The target is a DUF4145 domain-containing protein from Paenibacillaceae, or possibly one domain of it.

Target sequence: MNFKHINTTEFHLWTDVLHAKTLSCQAQNPWDRGSYVRWCIITGWTVLEMVFRQVLNDESIGYRFKEDVDRAIKNLGLPSFNWGEGIWQRILALKDTRKNFVHTNLEQNKLFLDTSVAIDYVKGIQDGILEIHKYTRTPIPQWILYDDDRGWDDGSESGIHILIERQGATKEDPQSIIVSYIYKGKEYPTEVLPANSDYLKTVTDMITNFRSPITGIKVYQEGKVIFETTLQMRGSFEYHL

The site centres on a target β-strand, which a 78-residue minibinder joins through backbone hydrogen bonds from its own first and second strands. All structures and outcomes described here are model predictions, and none comes from experiment.

Starting binder, the first lead: MHVEFYFNGGNVENYPSFSDDSPEWLRFLAVMERLAEKELDDVTPEELAELKAAAEAFAATFPDEPLKVKISPFRRRR

Co-folded model of the target and the binder:
């Protein structure tokens, strides 16, 4: 059996769960929101089942989850669970929640689930996976500790940031570099950088990534403007947008 | 994968204490280069611990600066 392939599959599905949670938070209408919440629930339960099959070394765990897990625990010589309390009771509740979406008698108001349902469900799945690893004394996979949808393939680049930074640059230090933008005639300090910072890179990144219709950027050091630029409005492509 | 290093939001070569031939810098650079050859999903916790240790050892070569190391995965749209 290829353990690396199995872990990669679980990471991708966990990323799907986290992405659906993010989409549910961003949804602008209740139909989209409900769809993303249901995606969280269905896929979240699938991830938990896959982990239980691997950790308990029993590929038959599934439809009769409680009975299948009890059998697998007995076969490994491990103590029985108390399904009536704690995390084990919560795991059965997660299963029951998922079951409600596979029956034809679902009430219409259950189609428009709120984001809080997804957040609670995803946390429950995470806690259940952490607990079975603790119970079996197996190494906790790093991917379950992620709380963002890293690895989501939407044509993006992925990698690692390494940031070494001074513990806080402050406005009280006159050598600190202060970057401000101008919006509707008012100036807003937005970045406080250490002395010797490459502030032109910061300005360029702000212009590229900043979506508000700003009209300028000013950079200060020692209370003096050390750089200033004016941004012009040009329809939809100007930095004022 | 991409391995991106940032030092105080600027270029580390502008700092007077930086030495491009120090053992700490060369170790840190070597670890970053090895990880860049891997996919993010293939990076182990032991490799992340090695990276963090190398970055912290490099940061410690700046004795007048209270520096801290943050390591985080990212995804960026093209």
């Amino acid at each position: 059996m290829n353990f690396k392939h199995i872990n990669t599959t679980e990471f991708h599905l966990w990323t799907d769960v986290l992405h659906a949670k993010t989409l549910s938070c961003q949804a602008q209408n209740p139909w989209d929101r409900g769809s993303y919440v249901r995606w969280c629930i269905i896929t979240g339960w699938t991830v938990l089942e896959m982990v239980f099959r691997q950790v308990l070394n029993d590929e038959s765990i599934g439809y009769r989850f409680k009975e299948d897990v009890d059998r697998a625990i007995k076969n490994l010589g491990l103590p029985s669970f108390n399904w009536g309390e704690g995390i084990w009771q919560r795991i059965l509740a997660l299963k029951d929640t998922r079951k409600n979406f596979v029956h034809t008698n679902l009430e219409q108001n259950k189609l428009f689930l709120d984001t809080s349902v997804a957040i609670d469900y995803v946390k429950g799945i995470q806690d259940g996976i952490l607990e079975i690893h603790k119970y079996t004394r197996t190494p906790i996979p790093q991917w379950i500790l992620y709380d963002d949808d890293r690895g989501w393939d939407d044509g993006s680049e992925s990698g690692i940031h390494i940031l070494i930074e001074r513990q806080g640059a402050t406005k009280e230090d006159p050598q600190s570099i202060i970057v401000s933008y101008i919006y509707k005639g008012k100036e807003y300090p937005t970045e406080v950088l250490p002395a010797n910072s490459d502030y032109l890179k910061t300005v360029t990144d702000m212009i590229t990534n900043f979506r508000s219709p700003i009209t300028g950027i000013k950079v200060y050091q020692e209370g003096k403007v050390i750089f200033e630029t004016t941004l012009q409005m040009r329809g939809s492509f100007e930095y004022h947008l | 994968m991409h391995v991106e290093f940032y030092f105080n939001g600027g270029n580390v070569e502008n700092y007077p204490s930086f030495s491009d031939d120090s053992p700490e810098w060369l170790r840190f650079l070597a670890v970053m280069e090895r990880l860049a050859e891997k996919e993010l999903d293939d990076v182990t916790p032991e490799e992340l611990a090695e990276l963090k240790a190398a970055a912290e050892a490099f940061a410690a070569t700046f004795p007048d600066e209270p520096l801290k190391v943050k390591i985080s995965p990212f995804r960026r749209r093209r």

## Candidate 1: L51F and K70P

Binder Leu51, in the second helix, rests on target Ile162. Lys70, in the binder's second strand, pairs its backbone with target Leu163 and forms a salt bridge to Glu165. With L51F and K70P, the complex is predicted to form less readily. No reliable binding mode emerges. Proline lacks the amide hydrogen used in strand pairing, a plausible cause, although L51F may contribute.

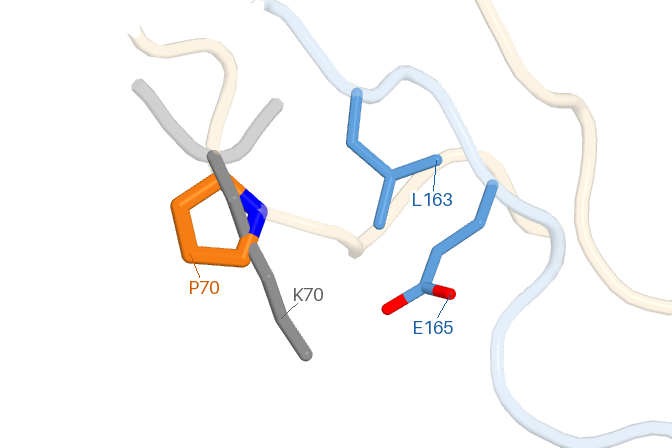
K70P on the lead's pose beside target Leu163 and Glu165, with the old side chain gray, the new one orange and target residues blue. In every panel, a dashed line is a polar contact in that particular model; only those that persist from model to model count as bonds in the text.

## Candidate 2: F7W and K70T

Binder Phe7, in the first strand, lies against target Ile164, while Lys70 bridges to target Glu165. Predicted affinity after F7W and K70T stands level with that of the current lead, which is retained. The binder repositions, with Trp7 still on target Ile164 and Thr70 keeping only the backbone bond to Leu163. The salt bridge seems dispensable in this combination.

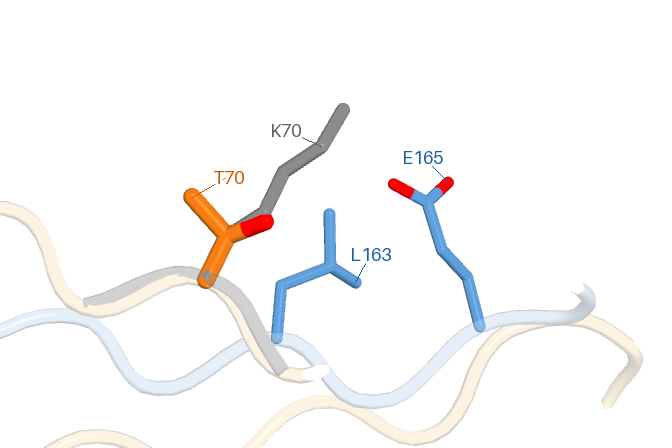
K70T in the new pose, with target Leu163 and Glu165.

## Candidate 3: K70Y and F74Y

Alongside Lys70, this candidate alters binder Phe74, a second-strand residue covering target Glu157 to His161. Carrying K70Y and F74Y, the binder is expected to bind worse than the current lead. The model cannot place it with confidence, and either the lost charge or the added hydroxyl at 74 could be responsible.

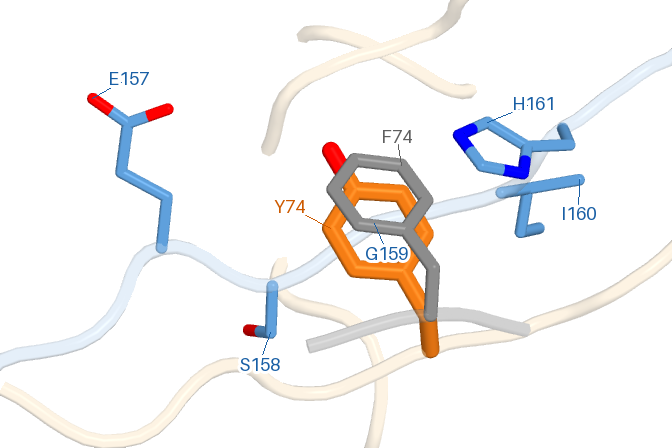
F74Y on the lead's pose, with target Glu157 to His161.

## Candidate 4: Y6H

Binder Tyr6, in the first strand, leans on target His161 and pairs its backbone with Ile162 and Ile164. For Y6H, computed binding is at parity with the current lead, which stays. In a shifted pose, His6 preserves the backbone bonds but leaves target His161, suggesting that the tyrosine ring contributes little.

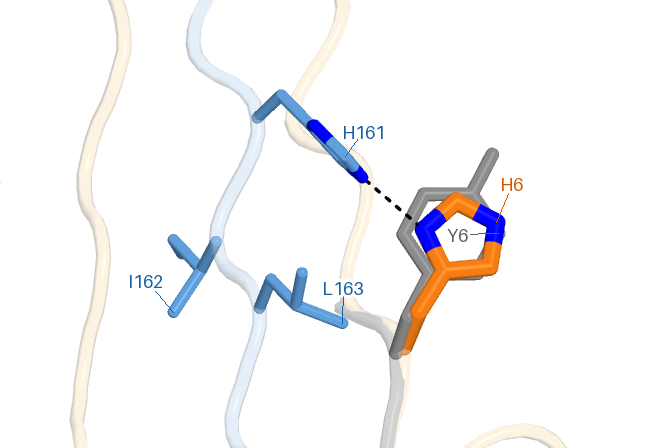
Y6H in the new pose, with target His161, Ile162 and Leu163.

## Candidate 5: N8S and G9W

In the loop after the binder's first strand, Asn8 hydrogen-bonds to the backbones of target Ile164 and Arg166, while Gly9 makes no lasting contact. For N8S with G9W, the predicted verdict is much better, and both are carried forward.

Ser8 keeps the bond to target Ile164 but loses that to Arg166, against which Trp9 now lies. The binder resettles, bringing its Leu40 to target Trp152 and its Asp41 to target Lys4 and His5. A large ring plausibly buries surface that glycine cannot, but neither change is tested alone.

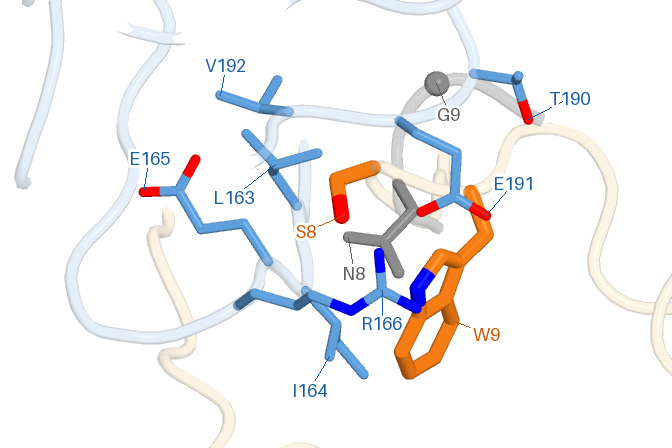
N8S and G9W in the new pose, with target Leu163 to Arg166 and Thr190 to Val192.

## Candidate 6: K70T

In the new lead, binder Lys70 touches target Asp147 and forms salt bridges with Asp148 and Glu165. The model's reading of K70T is a large loss of affinity. No dependable pose remains. The lysine now occupies an acidic patch, which may explain why its removal costs more than in candidate 2.

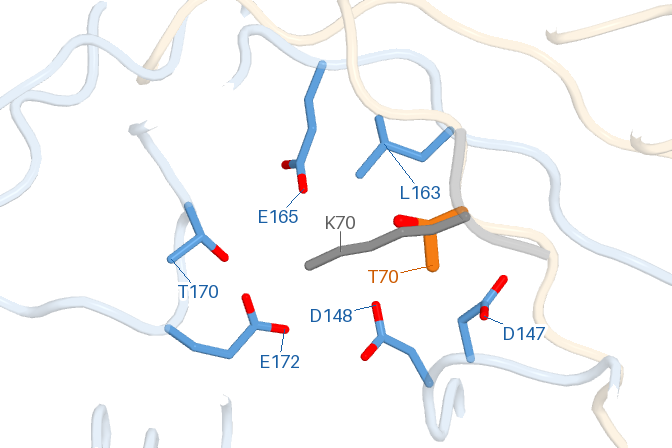
K70T on the lead's pose, near target Asp147, Asp148, Leu163 and Glu165.

## Candidate 7: K70W

The same binder lysine, bridging target Asp148 and Glu165, becomes tryptophan. With K70W, the complex is predicted to form far less readily. Its arrangement is again uncertain, and aromatic bulk appears a poor substitute for charge among these carboxylates.

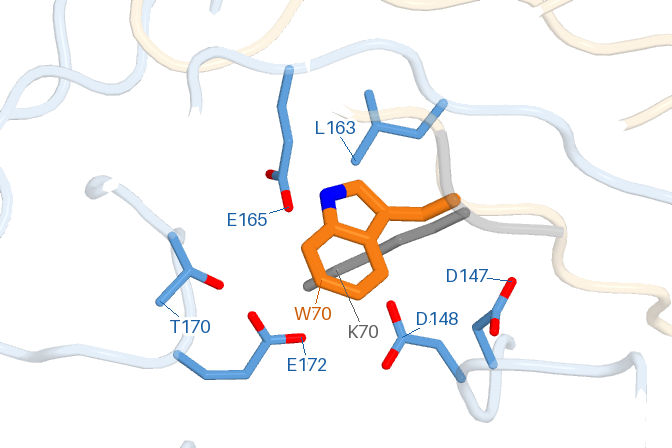
K70W on the lead's pose, near target Asp147, Asp148, Leu163 and Glu165.

## Candidate 8: F5M and Y15H

Binder Phe5, in the first strand, covers target Ile162 and Ile164, while loop residue Tyr15 only grazes target Phe210. Computed affinity after F5M and Y15H falls far below that of the current lead. Met5 merely brushes target Ile162, His15 skims Arg166, and the displaced binder loses its contacts with target Lys4, His5 and Trp152. Poorer cover of the isoleucines is a likely cause, though Y15H cannot be excluded.

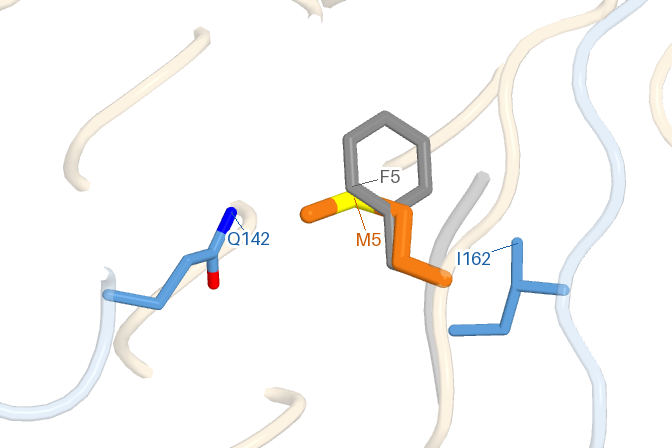
F5M in the new pose, with target Gln142 and Ile162.

## Candidate 9: F7L and R76K

Binder Phe7 contacts target Ile164. Arg76, in the binder's second strand, pairs its backbone with target Ser156 and Glu157 and forms a salt bridge to the latter. Carrying F7L and R76K, the binder is expected to bind much worse than the current lead. No credible placement is found. Hydrophobicity and charge are conserved, so shape may matter at one or both positions.

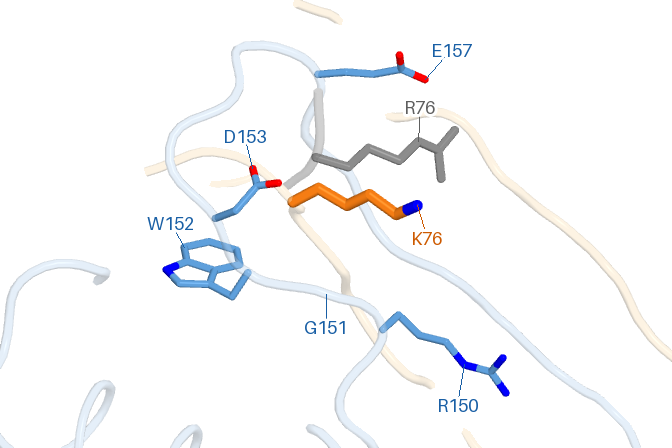
R76K on the lead's pose, with target Arg150 to Asp153 and Glu157.

## Candidate 10: F74M

Binder Phe74 sits against target Arg150 and Ser158 to Ile160, with a backbone bond to Gly159. For F74M, computed binding shows a large loss relative to the current lead. The complex has no well-defined pose. A flat ring probably fits over the target's glycine better than a flexible chain does.

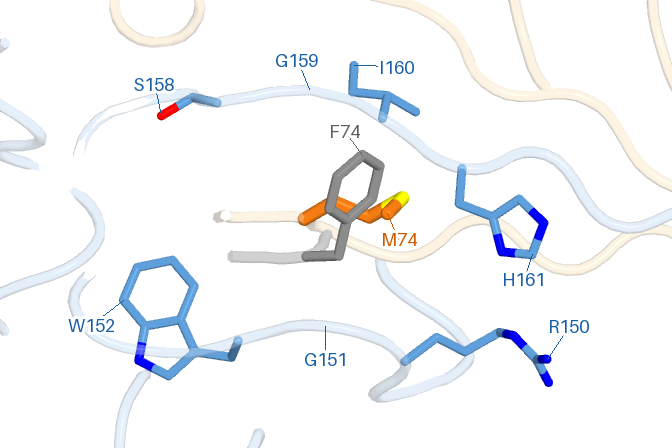
F74M, with target Arg150 to Trp152 and Ser158 to His161.

## Candidate 11: Y6E

Binder Tyr6 still touches target His161 and pairs with the backbone of Ile162 and Ile164. The predicted verdict on Y6E is better, and it joins the lead. Glu6 retains the pairing, hydrogen-bonds to target His161, touches Leu163 and forms salt bridges with Arg150 and Lys171. A carboxylate seems to suit this basic neighbourhood in a way that neither tyrosine nor histidine does.

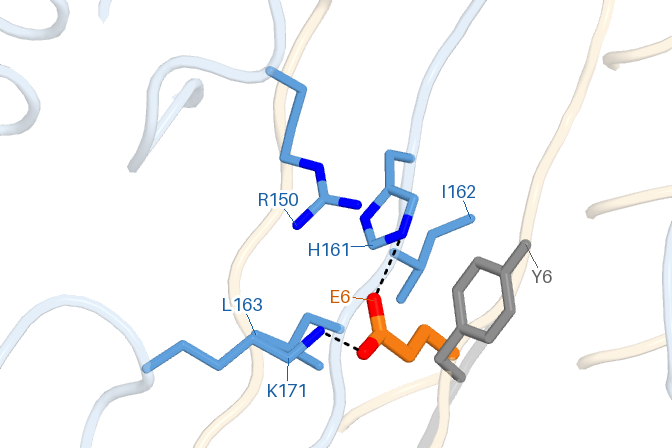
Y6E, with target Arg150, His161 to Leu163 and Lys171.

## Candidate 12: K70T

With Glu6 in place, binder Lys70 contacts target Asp147 and Leu163 and bridges to Asp148 and Glu165. K70T reads as a large loss of predicted affinity. Thr70 keeps only the backbone bond to target Leu163, the binder moves, and its Glu6 loses the salt bridges. In this background, the lysine may help hold the whole pose.

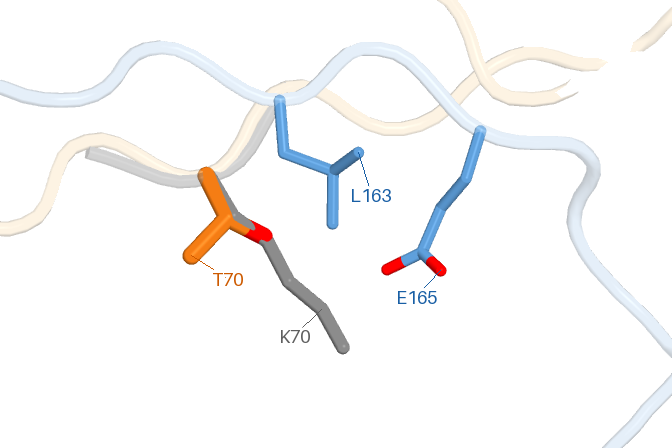
K70T in the new pose, with target Leu163 and Glu165.

## Candidate 13: K70T and P73V

Binder Lys70 faces the acidic patch, and Pro73, further along the strand, nestles among target Phe11, Tyr146 and Trp152. With K70T and P73V, the complex is predicted to form far less readily. Thr70 touches target Asp148 without a salt bridge. Val73 leaves target Phe11 and Trp152 and bonds to the backbones of Asp148 and Arg150, while the binder's first strand slips along the target. Either change could underlie the loss.

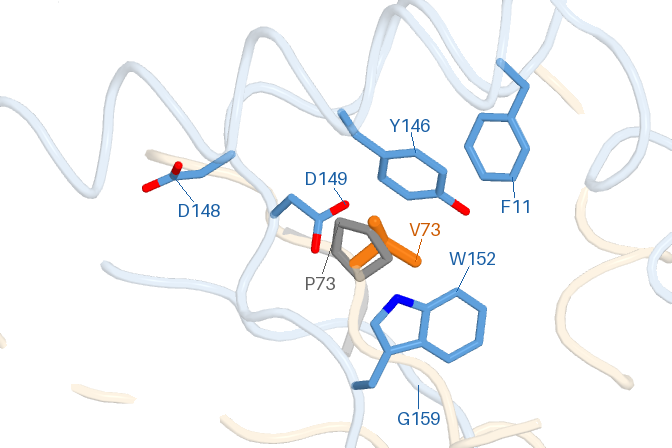
P73V, with target Phe11, Tyr146, Asp148, Asp149, Trp152 and Gly159.

## Candidate 14: P73V

Here only binder Pro73, in the target's aromatic cluster, is replaced. Modelled affinity after P73V stands far below that of the current lead. Val73 touches target Tyr146 and Trp152 but not Phe11, and the first strand slips again, so that binder Glu6 pairs with target Ile160. Proline's rigid ring may both fill the cluster and help set the strand register.

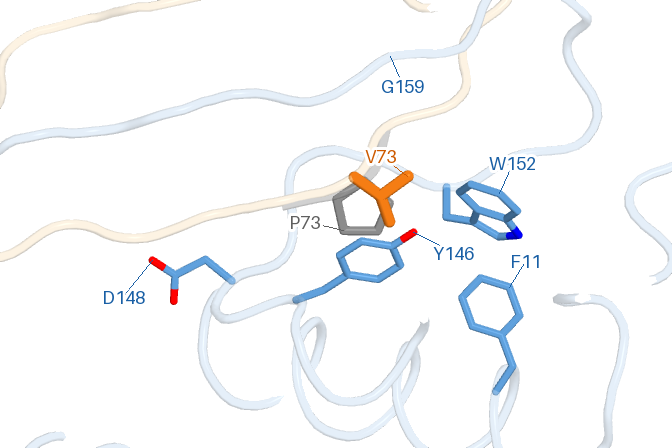
P73V, with target Phe11, Tyr146, Asp148, Trp152 and Gly159.

## Candidate 15: F7W and P73V

Binder Phe7 rests on target Ile164, and Pro73 on the aromatic cluster. Carrying F7W and P73V, the binder is expected to bind much worse than the current lead. It cannot be reliably positioned. P73V is costly alone, and the larger ring at 7 offers no rescue.

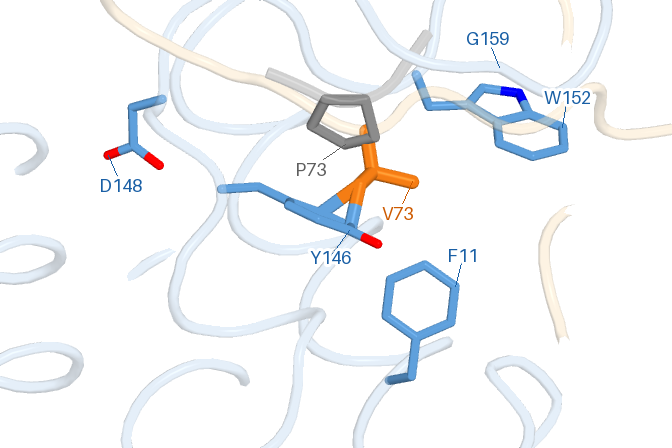
P73V, with target Phe11, Tyr146, Asp148, Trp152 and Gly159.

## Candidate 16: P16L and P73F

Binder Pro16, in a loop, only brushes target Asn209, whereas Pro73 is well seated in the aromatic cluster. For P16L with P73F, computed binding shows a loss relative to the current lead. Leu16 reaches target Leu241, and Phe73 keeps the aromatic contacts and adds Thr15. However, binder Asn14 leaves target Phe210, and Leu40 and Asp41 lose contacts with target Ile6. Filling the cluster may not suffice, although the changes cannot be separated.

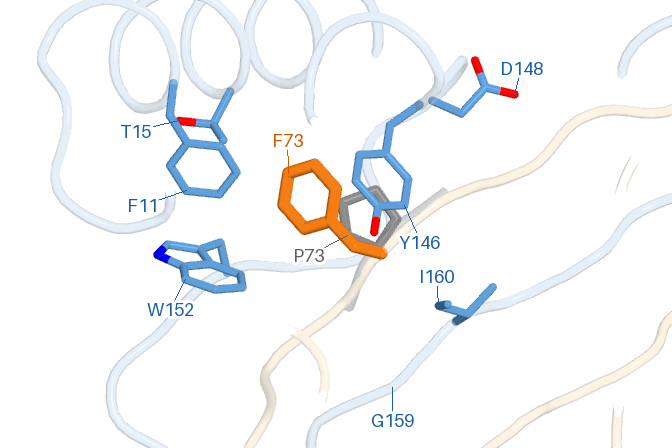
P73F, with target Phe11, Thr15, Tyr146 and Trp152 among its surroundings.

## Candidate 17: E6Q and E65N

Binder Glu6 forms salt bridges with target Arg150 and Lys171, and loop residue Glu65 forms one with target Arg166. For E6Q with E65N, the predicted verdict is much worse. These bridges vanish, Asn65 finds no steady partner, and Gln6 pairs with target Ile160 and Ile162 in a slipped register. This fits a role for charge at position 6, without isolating it.

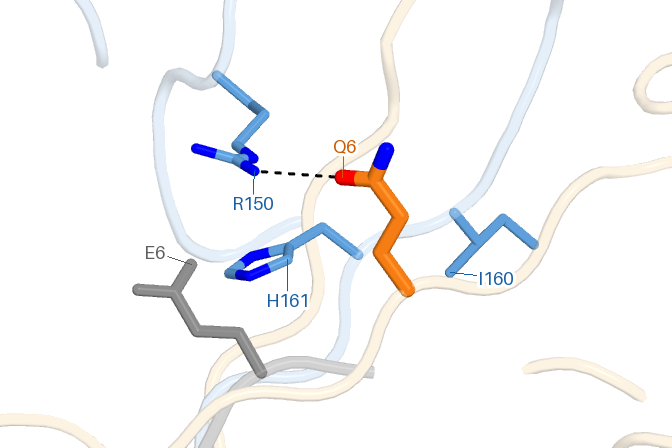
E6Q in the new pose, with target Arg150, Ile160 and His161.

## Candidate 18: P66G and K70T

Binder Pro66, in the loop before the second strand, bonds through its backbone to target Gln167, and Lys70 bridges to target Asp148 and Glu165. The model's reading of P66G with K70T is a gain in affinity, and both are kept.

Gly66 preserves the backbone bond. Thr70 touches target Asp147 and Asp148 and still pairs with Leu163. Binder Asp64 replaces Glu65 as the partner of target Arg166, and binder Arg75 gains a hydrogen bond to target Asn7, while Glu6 loses its bridge to target Lys171. Since K70T alone is strongly unfavourable in the same lead, Gly66 makes the difference, perhaps by letting the loop relax. Its effect alongside Lys70 is untested.

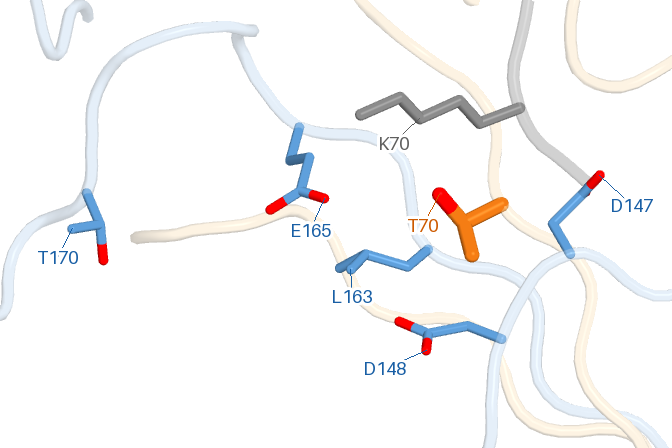
K70T, with target Asp147, Asp148, Leu163, Glu165 and Thr170.

## What the predictions favour

The best design is candidate 18, carrying Y6E, N8S, G9W, P66G and K70T. Its interface is confidently modelled, and it is predicted to bind far better than the starting binder.

Final sequence: MHVEFEFSWGNVENYPSFSDDSPEWLRFLAVMERLAEKELDDVTPEELAELKAAAEAFAATFPDEGLKVTISPFRRRR

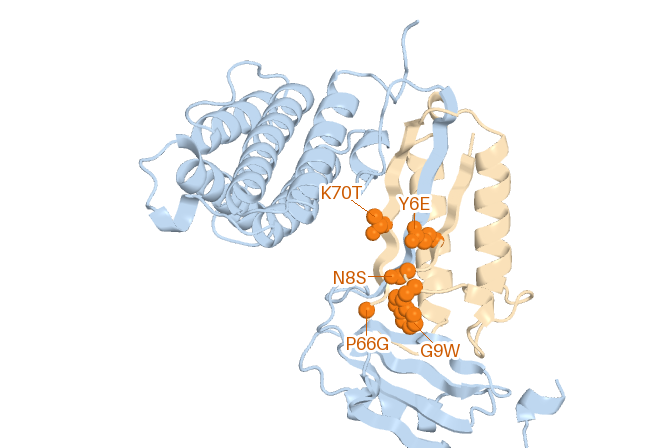
The final complex, with the target pale blue, the binder pale orange and side chains that differ from the start as orange spheres.

The predictions favour a binder whose strands pair with target Glu157 to Glu165, with phenylalanines at binder positions 5 and 7 over target Ile162 and Ile164. They favour glutamate at binder position 6, facing target Arg150 and His161, and Ser8 together with Trp9, whose ring finally lies against target Lys171 and Pro189 to Val192. In the binder's second strand, they favour Pro73 in the target's aromatic cluster and Phe74 over target Gly159, with Arg76 retained opposite target Glu157.

Binder position 70 depends on context: the later leads need lysine at the acidic patch, unless threonine is accompanied by Gly66. The predictions argue against proline or aromatic residues at 70, valine at 73, methionine at 74, and changes that let the first strand slip out of register.